# Designing an antibody Fv against a KTSC domain-containing protein

Target, a KTSC domain-containing protein from Chitinophagaceae: MPSTVIEYISYDAATQVLKVHFLSGAVYAYNDVPENIYEAFKKYKSKGTFLNKYIKDKYDFERIN

Starting Fv, with heavy (HC) and light (LC) chains each numbered sequentially: VH: EVQLQQSGTVLARPGTSVKMSCKASGYTFTKYNMHWVKQRPGQGLEWIGSINPYTGRTNYKQKFKGKAKLTAVTSASTAYMEVNSLTNEDSAVYYCTRSDSRTAFDYWGQGTLVTVSA VL: DIQMTQTTSSLSASLGDRVTIGCRASQDILNYLNWYQQKPDGAVRLLIYYADKLQSGVPSRFSGSGSGTHFSLTISNLEQEDIGTYFCHQNILIPYTFGSGTKLEIK

Backbone model:
């Protein structure tokens, strides 16, 4: 579980892959995230809170760098 | 006219496997995830898992990992579920249903009844 | 996993009645709550998505409300065709989960 601040997120609707970019430079790819969950993530005030509540440990993931 | 047509009733013996199908029509098969839902007699609905037909990736409720296997054949617009090592607990109606971008299950198949008995 | 609770397992009501079916989530699911109807023959259809949005082709006598952890489905002017079992469903977190259902009968 990274403790660093999220720099930005990006999403590929065709593959349903959500990428989370941390200020540390770490990038995590979360698989099979529905588009409506990505849209909710974008709008949520605290990105870290949303990640912990709704994404982390719920979707298969890999660190890609 | 979106339709999900499921395969027919299965009578199976304990310890065997069953593979059931869900043929989709009326939409672009690879643009919507397919989900499978179990309902035992007199019981509620239980989500089994999903498949993304575009990528082939699957997600399963933990209790069904290794028990159910989801596949899709895009050229036939058909999703499949195989349930192995059948026991009486697997006797149920199994539904396929698709999810749209709202992630609600907007169209459902008619269900496949599986009865497991000696 | 998120538990979805429908405390009322069955309801008996008269034609023309207004009935309300409740659903509670064990944690905040925002508005990612849907309602389904299962007819006696087993056919299932979506009624309400995103807590309060009416699915196309569903009569306007069905409505949904709530957010967060407390939700309800209201059927106004109950008709004979409304016989069936009603399930709530959360779709914010896998594994997706359903309430245990509320069976509606016409007396």
């Amino acid at each position: 579980m990274p403790s660093t601040v999220i720099e930005y997120i990006s999403y590929d609707a065709a593959t349903q892959v959500l990428k989370v970019h941390f200020l540390s430079g770490a990038v995590y790819a979360y698989n099979d995230v529905p588009e409506n969950i990505y849209e909710a993530f974008k709008k949520y005030k605290s990105k870290g809170t949303f990640l912990n509540k709704y994404i982390k440990d719920k979707y298969d993931f890999e660190r890609i760098n | 006219e979106v339709q999900l047509q499921q395969s027919g009733t299965v009578l199976a013996r304990p310890g065997t496997s069953v593979k059931m199908s869900c043929k989709a029509s009326g939409y672009t098969f690879t643009k919507y995830n397919m989900h499978w839902v179990k309902q035992r007699p007199g019981q509620g609905l239980e989500w089994i898992g999903s498949i993304n037909p575009y990528t082939g990736r699957t997600n399963y409720k933990q209790k069904f990992k290794g028990k159910a296997k989801l596949t899709a054949v895009t050229s036939a617009s058909t999703a499949y579920m195989e349930v192995n090592s059948l026991t009486n607990e697997d006797s149920a109606v199994y539904y396929c249903t698709r999810s749209d971008s709202r992630t609600a299950f907007d169209y459902w198949g008619q269900g496949t009844l599986v009865t497991v008995s000696a | 996993d998120i538990q979805m609770t429908q405390t009322t397992s069955s309801l008996s009501a008269s034609l023309g009645d207004r009935v309300t079916i409740g659903c509670r989530a064990s944690q905040d699911i925002l508005n990612y709550l849907n309602w389904y109807q299962q007819k006696p023959d087993g056919a299932v259809r979506l009624l309400i998505y995103y807590a309060d949005k009416l699915q196309s082709g569903v009569p306007s006598r069905f409505s949904g409300s709530g957010s967060g952890t407390h939700f309800s489905l209201t059927i106004s002017n109950l008709e004979q065709e409304d016989i069936g079992t009603y399930f709530c469903h959360q779709n914010i977190l896998i594994p997706y989960t359903f309430g245990s259902g509320t069976k509606l009968e016409i007396k």

All structures here are modeled, so read every effect on binding as a prediction, not a measurement.

## 1. HC T103S

HC T103, in CDR-H3, makes no consistent contact with the target. What happens when it loses a methyl group to become serine?

Result: The mutant is superior by the score and becomes the running best. HC S103 hydrogen-bonds to target N36, which lies in a helix. Without the branching methyl, the hydroxyl probably turns more easily toward this polar partner.

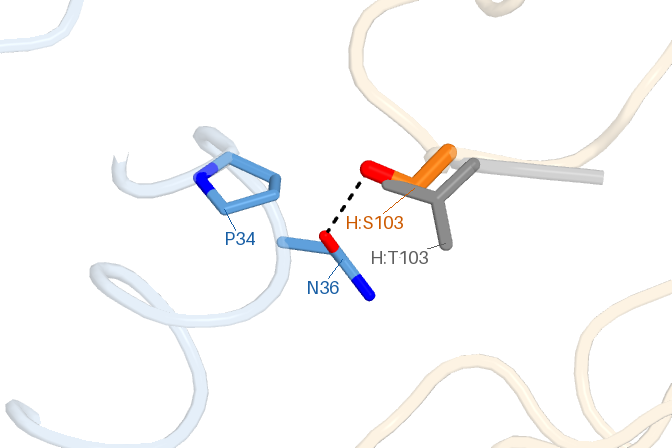
HC T103S near target P34 and N36, with the old side chain gray, the new one orange and target residues blue. Throughout, dashed lines are the polar contacts of just the one model drawn; the text goes by what most predictions agree on, which may be fewer bonds.

## 2. HC N59Y

HC N59, in CDR-H2, only grazes target D32. How does a larger tyrosine compare?

Result: The score is essentially unchanged, and the running best keeps asparagine. The tyrosine hydrogen-bonds to target D32 and the backbone of N31 and D60, and packs against target D32, Y59 and D60. HC N52 gains a hydrogen bond to target D32, and HC R57 a salt bridge to D60. However, HC N52, Y54 and T55 lose their respective contacts with target Q16, A14 and T15. The gains and losses appear to cancel.

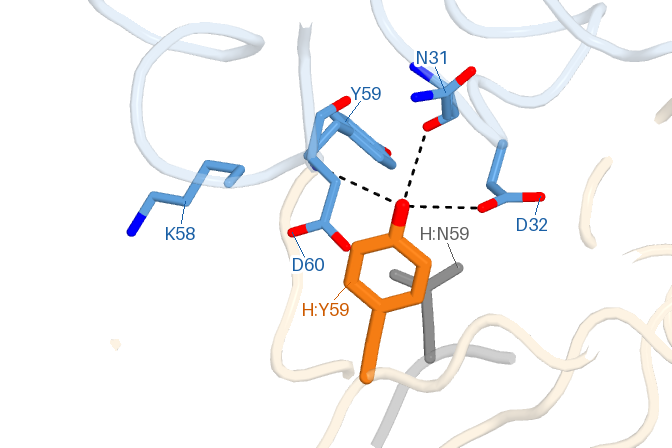
HC N59Y beside target N31, D32, K58, Y59 and D60.

## 3. HC R102S

HC R102, in CDR-H3, brushes target N36. Does replacing this long, charged side chain with serine matter?

Result: No real change in stability is predicted, so arginine stays. Serine brushes N36 just as lightly, suggesting that neither side chain contributes much.

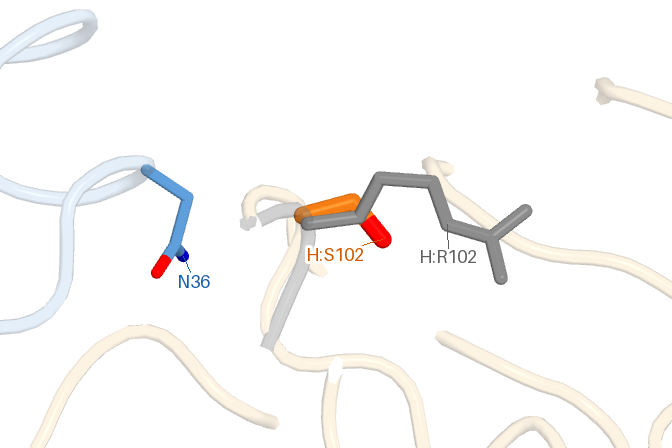
HC R102S next to target N36.

## 4. HC and LC as before, with LC I94E

LC I94, in CDR-L3, has only marginal contact with target K58 and Y59 in the running best. What does a negative charge do here?

Result: The substitution is predicted to destabilize the complex and is dropped. The mutant cannot be placed reliably on the target, so no contacts explain the outcome. A nearby lysine, it seems, does not guarantee a useful salt bridge.

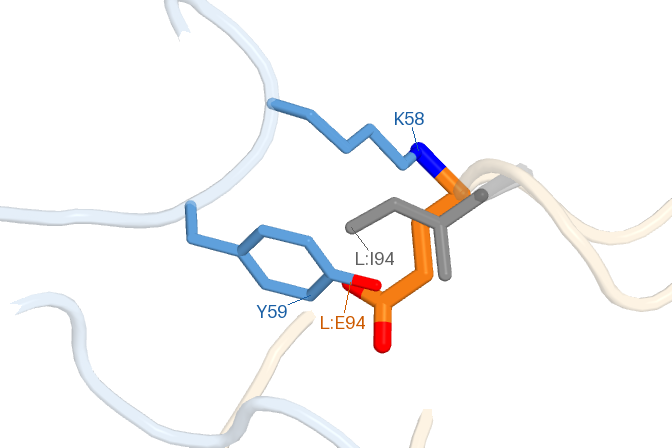
LC I94E with target K58 and Y59.

## 5. HC N33S

HC N33, in CDR-H1, hydrogen-bonds to Q16 in a target strand. How does the shorter serine fare?

Result: The two designs score about equally, and asparagine is kept. Serine also bonds to Q16, although LC D28 loses a backbone hydrogen bond with target Y54. Either small polar side chain seems adequate.

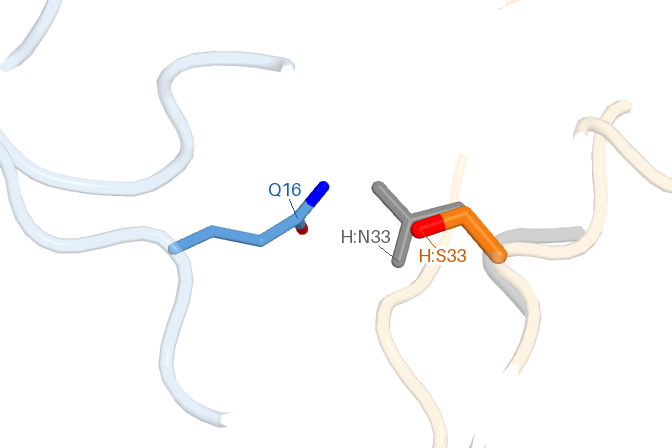
HC N33S beside target Q16.

## 6. LC Y32F

LC Y32, in CDR-L1, packs against target N36 and A40 and hydrogen-bonds to the N36 backbone. What follows from removing its hydroxyl?

Result: This substitution is predicted to stabilize the complex, giving a new running best. Phenylalanine still rests on N36 and A40 and adds target I37, which LC I92 no longer touches. HC R102 gains a backbone hydrogen bond with N36. A nonpolar side chain may suit this helical patch better, especially when another residue can bond to N36.

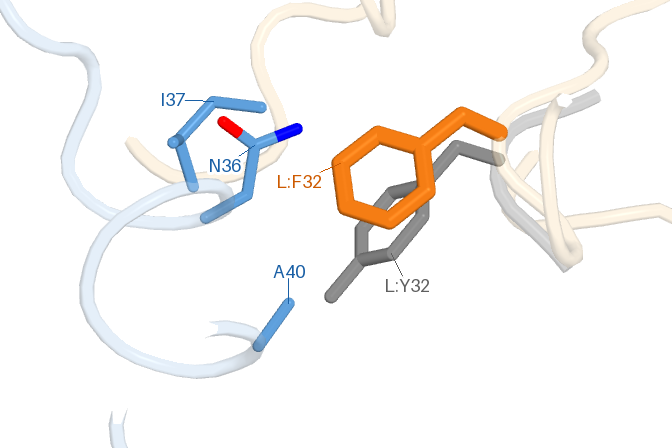
LC Y32F with target N36, I37 and A40.

## 7. LC F32M

LC F32 now lies against target N36, I37 and A40. How does flexible methionine compare with the ring?

Result: Methionine is superior by the score and enters the running best, although it packs only against N36. The HC R102 bond disappears, while LC N91 gains a backbone hydrogen bond with N36 and HC N52 bonds to the backbone of target A14. A pliable nonpolar side chain may let the surrounding loops settle more favorably.

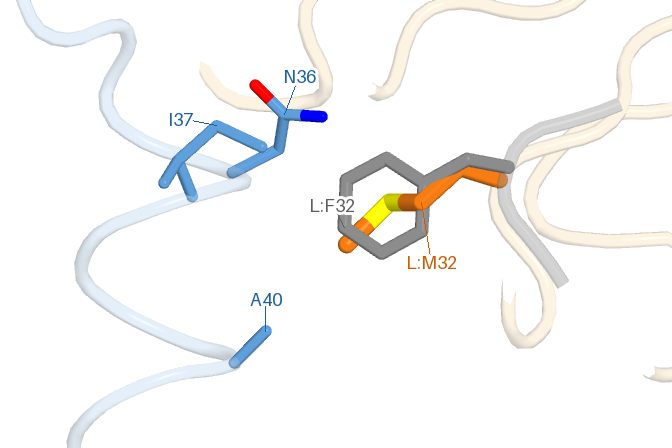
LC F32M with target N36, I37 and A40.

## 8. LC L30E

LC L30, also in CDR-L1, packs against Y54 in a target helix. What happens when this hydrophobic residue becomes glutamate?

Result: A more stable complex is predicted, and the mutant takes over as the running best. LC E30 still packs against target Y54, but also hydrogen-bonds to Y44 and Y54 and forms a salt bridge with K53. Its methylene groups probably stand in for leucine, while its carboxylate reaches polar partners that leucine cannot use.

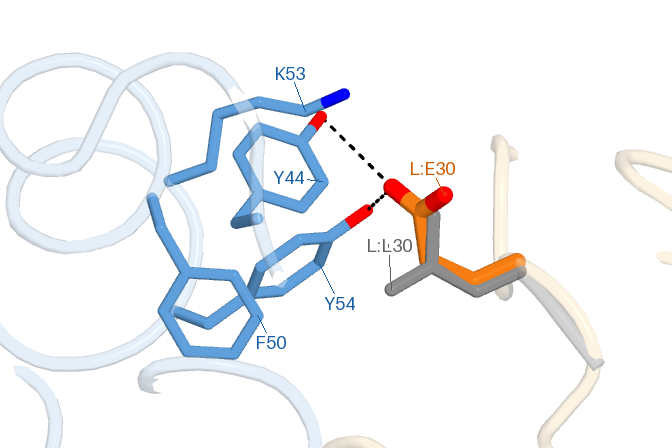
LC L30E among target Y44, F50, K53 and Y54.

## 9. LC E30D

LC E30 engages target Y44, K53 and Y54. What is the effect of the same charge on a side chain one carbon shorter?

Result: The mutant is far inferior by the score, so glutamate stays. Aspartate holds no consistent target contact, and LC D28 also loses its salt bridge with target K53. The likely problem is reach: a charge has to arrive where its partners are.

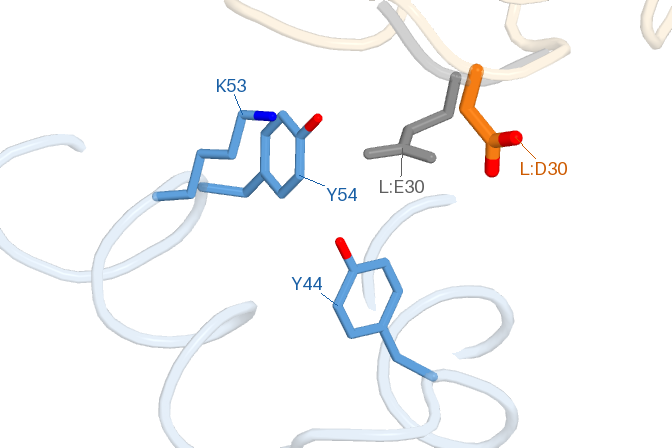
LC E30D with target Y44, K53 and Y54.

## 10. HC R57K

HC R57, in CDR-H2, packs against target N31 and D32 and forms salt bridges with D32 and D60. How does lysine, also positive, compare?

Result: Lysine is predicted to destabilize the complex and is not kept. It merely packs against D32, without salt bridges, and HC N59 loses the hydrogen bond and packing it has with D32 in the running best. Arginine's broad guanidinium group probably spans these aspartates in a way that lysine's compact amine cannot.

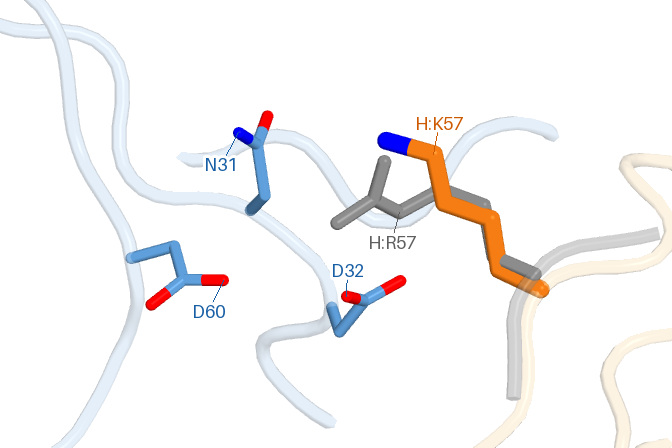
HC R57K near target N31, D32 and D60.

## 11. HC Y54F

HC Y54, in CDR-H2, rests on the target loop residues A14 and T15. Does its hydroxyl make a difference?

Result: By the score there is little to choose between them, and tyrosine remains. Phenylalanine packs against the same residues, so the ring appears to do the work.

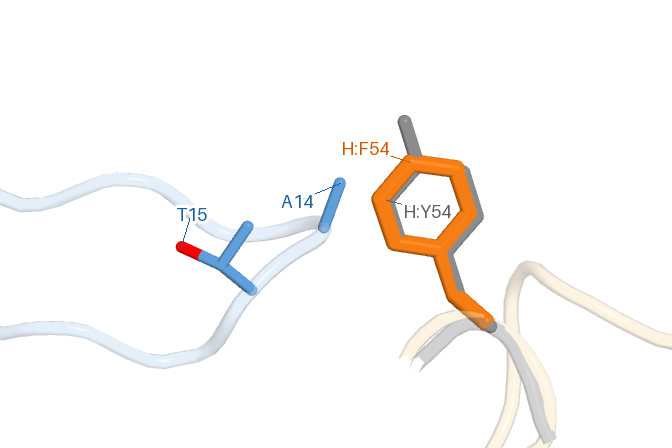
HC Y54F beside target A14 and T15.

## 12. LC I92L

LC I92, in CDR-L3, packs against target Y54. What changes with its isomer, leucine?

Result: The mutant is inferior by the score, leaving the running best as it is. Leucine still touches Y54, but LC D28 loses its salt bridge with target K53, and LC E30 and HC N59 lose hydrogen bonds to target Y44 and D32, respectively. The different branching may shift the Fv enough to disturb these polar contacts.

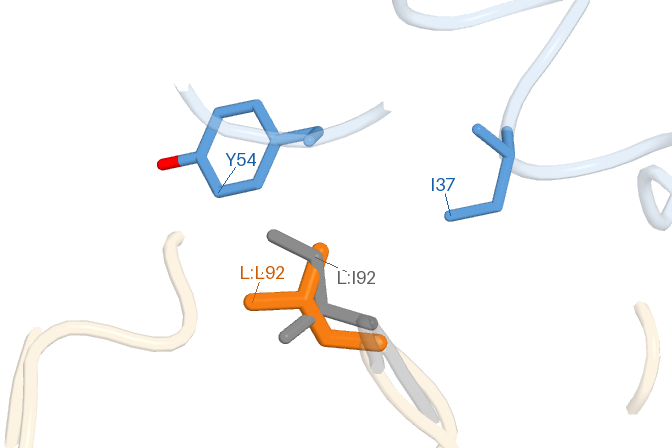
LC I92L with target I37 and Y54.

## 13. LC E30F

LC E30 bonds to target Y44 and Y54 and pairs with K53. How does an aromatic ring fare beside these tyrosines?

Result: The substitution is predicted to destabilize the complex greatly and is discarded. Phenylalanine packs against Y44 and Y54 but offers no hydrogen bond or salt bridge. LC D28 loses its pairing with target K53, HC N52 its bond to A14, and HC N59 its packing on D32. Taken with leucine and aspartate, this suggests that the site needs charge and reach together.

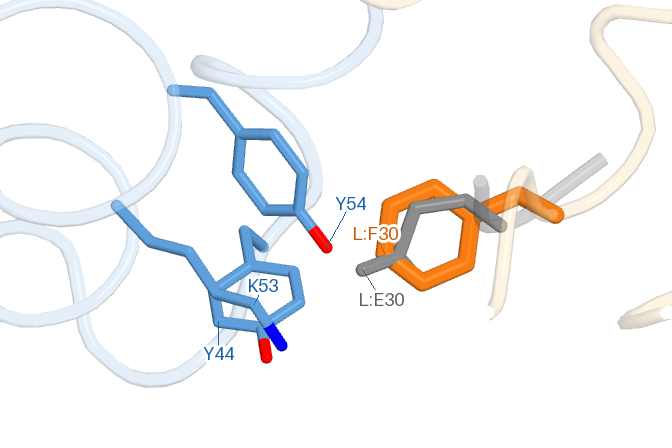
LC E30F with target Y44, K53 and Y54.

## 14. HC R57D

HC R57 lies against target N31 and pairs with D32 and D60. What does reversing its charge do?

Result: Aspartate is far inferior by the score, and arginine is retained. Modeling finds no dependable binding arrangement. Lost salt bridges and repulsion from the target's aspartates are plausible causes, consistent with the milder penalty for lysine.

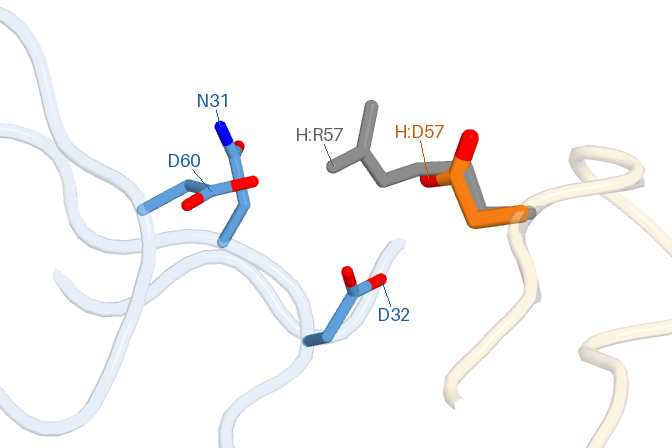
HC R57D, overlaid on the earlier design's pose, with target N31, D32 and D60.

## 15. HC S103P

HC S103 packs against and hydrogen-bonds to target N36. What happens with a rigid proline in this loop?

Result: Strong destabilization is predicted, so serine stays. Proline packs against target P34 and N36 but loses the hydrogen bond. HC R102 regains its backbone bond with N36, yet HC N52 loses its bond to target A14, and LC E30 its links to Y44 and K53. Proline lacks serine's well-placed hydroxyl and may also reshape CDR-H3, shifting the wider interface.

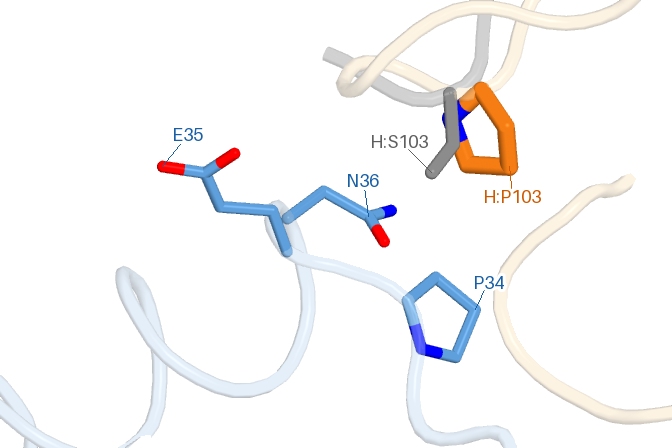
HC S103P near target P34, E35 and N36.

## The final design and what this target wants

The best design overall is mutant 8, carrying HC T103S and LC L30E/Y32M. It is far superior to the start by the score, and its interface is modeled with confidence.

Final Fv: VH: EVQLQQSGTVLARPGTSVKMSCKASGYTFTKYNMHWVKQRPGQGLEWIGSINPYTGRTNYKQKFKGKAKLTAVTSASTAYMEVNSLTNEDSAVYYCTRSDSRSAFDYWGQGTLVTVSA VL: DIQMTQTTSSLSASLGDRVTIGCRASQDIENMLNWYQQKPDGAVRLLIYYADKLQSGVPSRFSGSGSGTHFSLTISNLEQEDIGTYFCHQNILIPYTFGSGTKLEIK

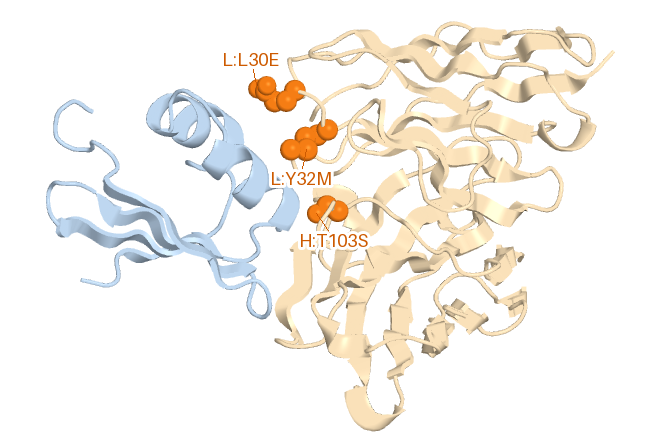
The final complex, with the target pale blue, the Fv pale orange and side chains that differ from the start as orange spheres.

Around target Y44, K53 and Y54, the predictions favor glutamate at LC 30, long enough to pack and make polar bonds. LC D28 adds a salt bridge to K53, while LC I92 and L93 pack against Y54. Around target N36, they favor a small hydroxyl-bearing serine at HC 103 and a flexible, nonpolar methionine at LC 32, supported by backbone hydrogen bonds from HC S101 and LC N91. Target D32 and D60 are best met by arginine at HC 57.

There is more freedom elsewhere: asparagine or serine at HC 33 can bond to target Q16, and tyrosine or phenylalanine at HC 54 can cover A14 and T15. The substitutions tried at HC 59 and 102 make little predicted difference.

The predictions argue most strongly against aspartate or phenylalanine at LC 30, aspartate at HC 57 and proline at HC 103. They also disfavor HC R57K, LC I92L and LC I94E. At the sensitive positions, matching charge or hydrophobicity appears insufficient without the length and shape to fit.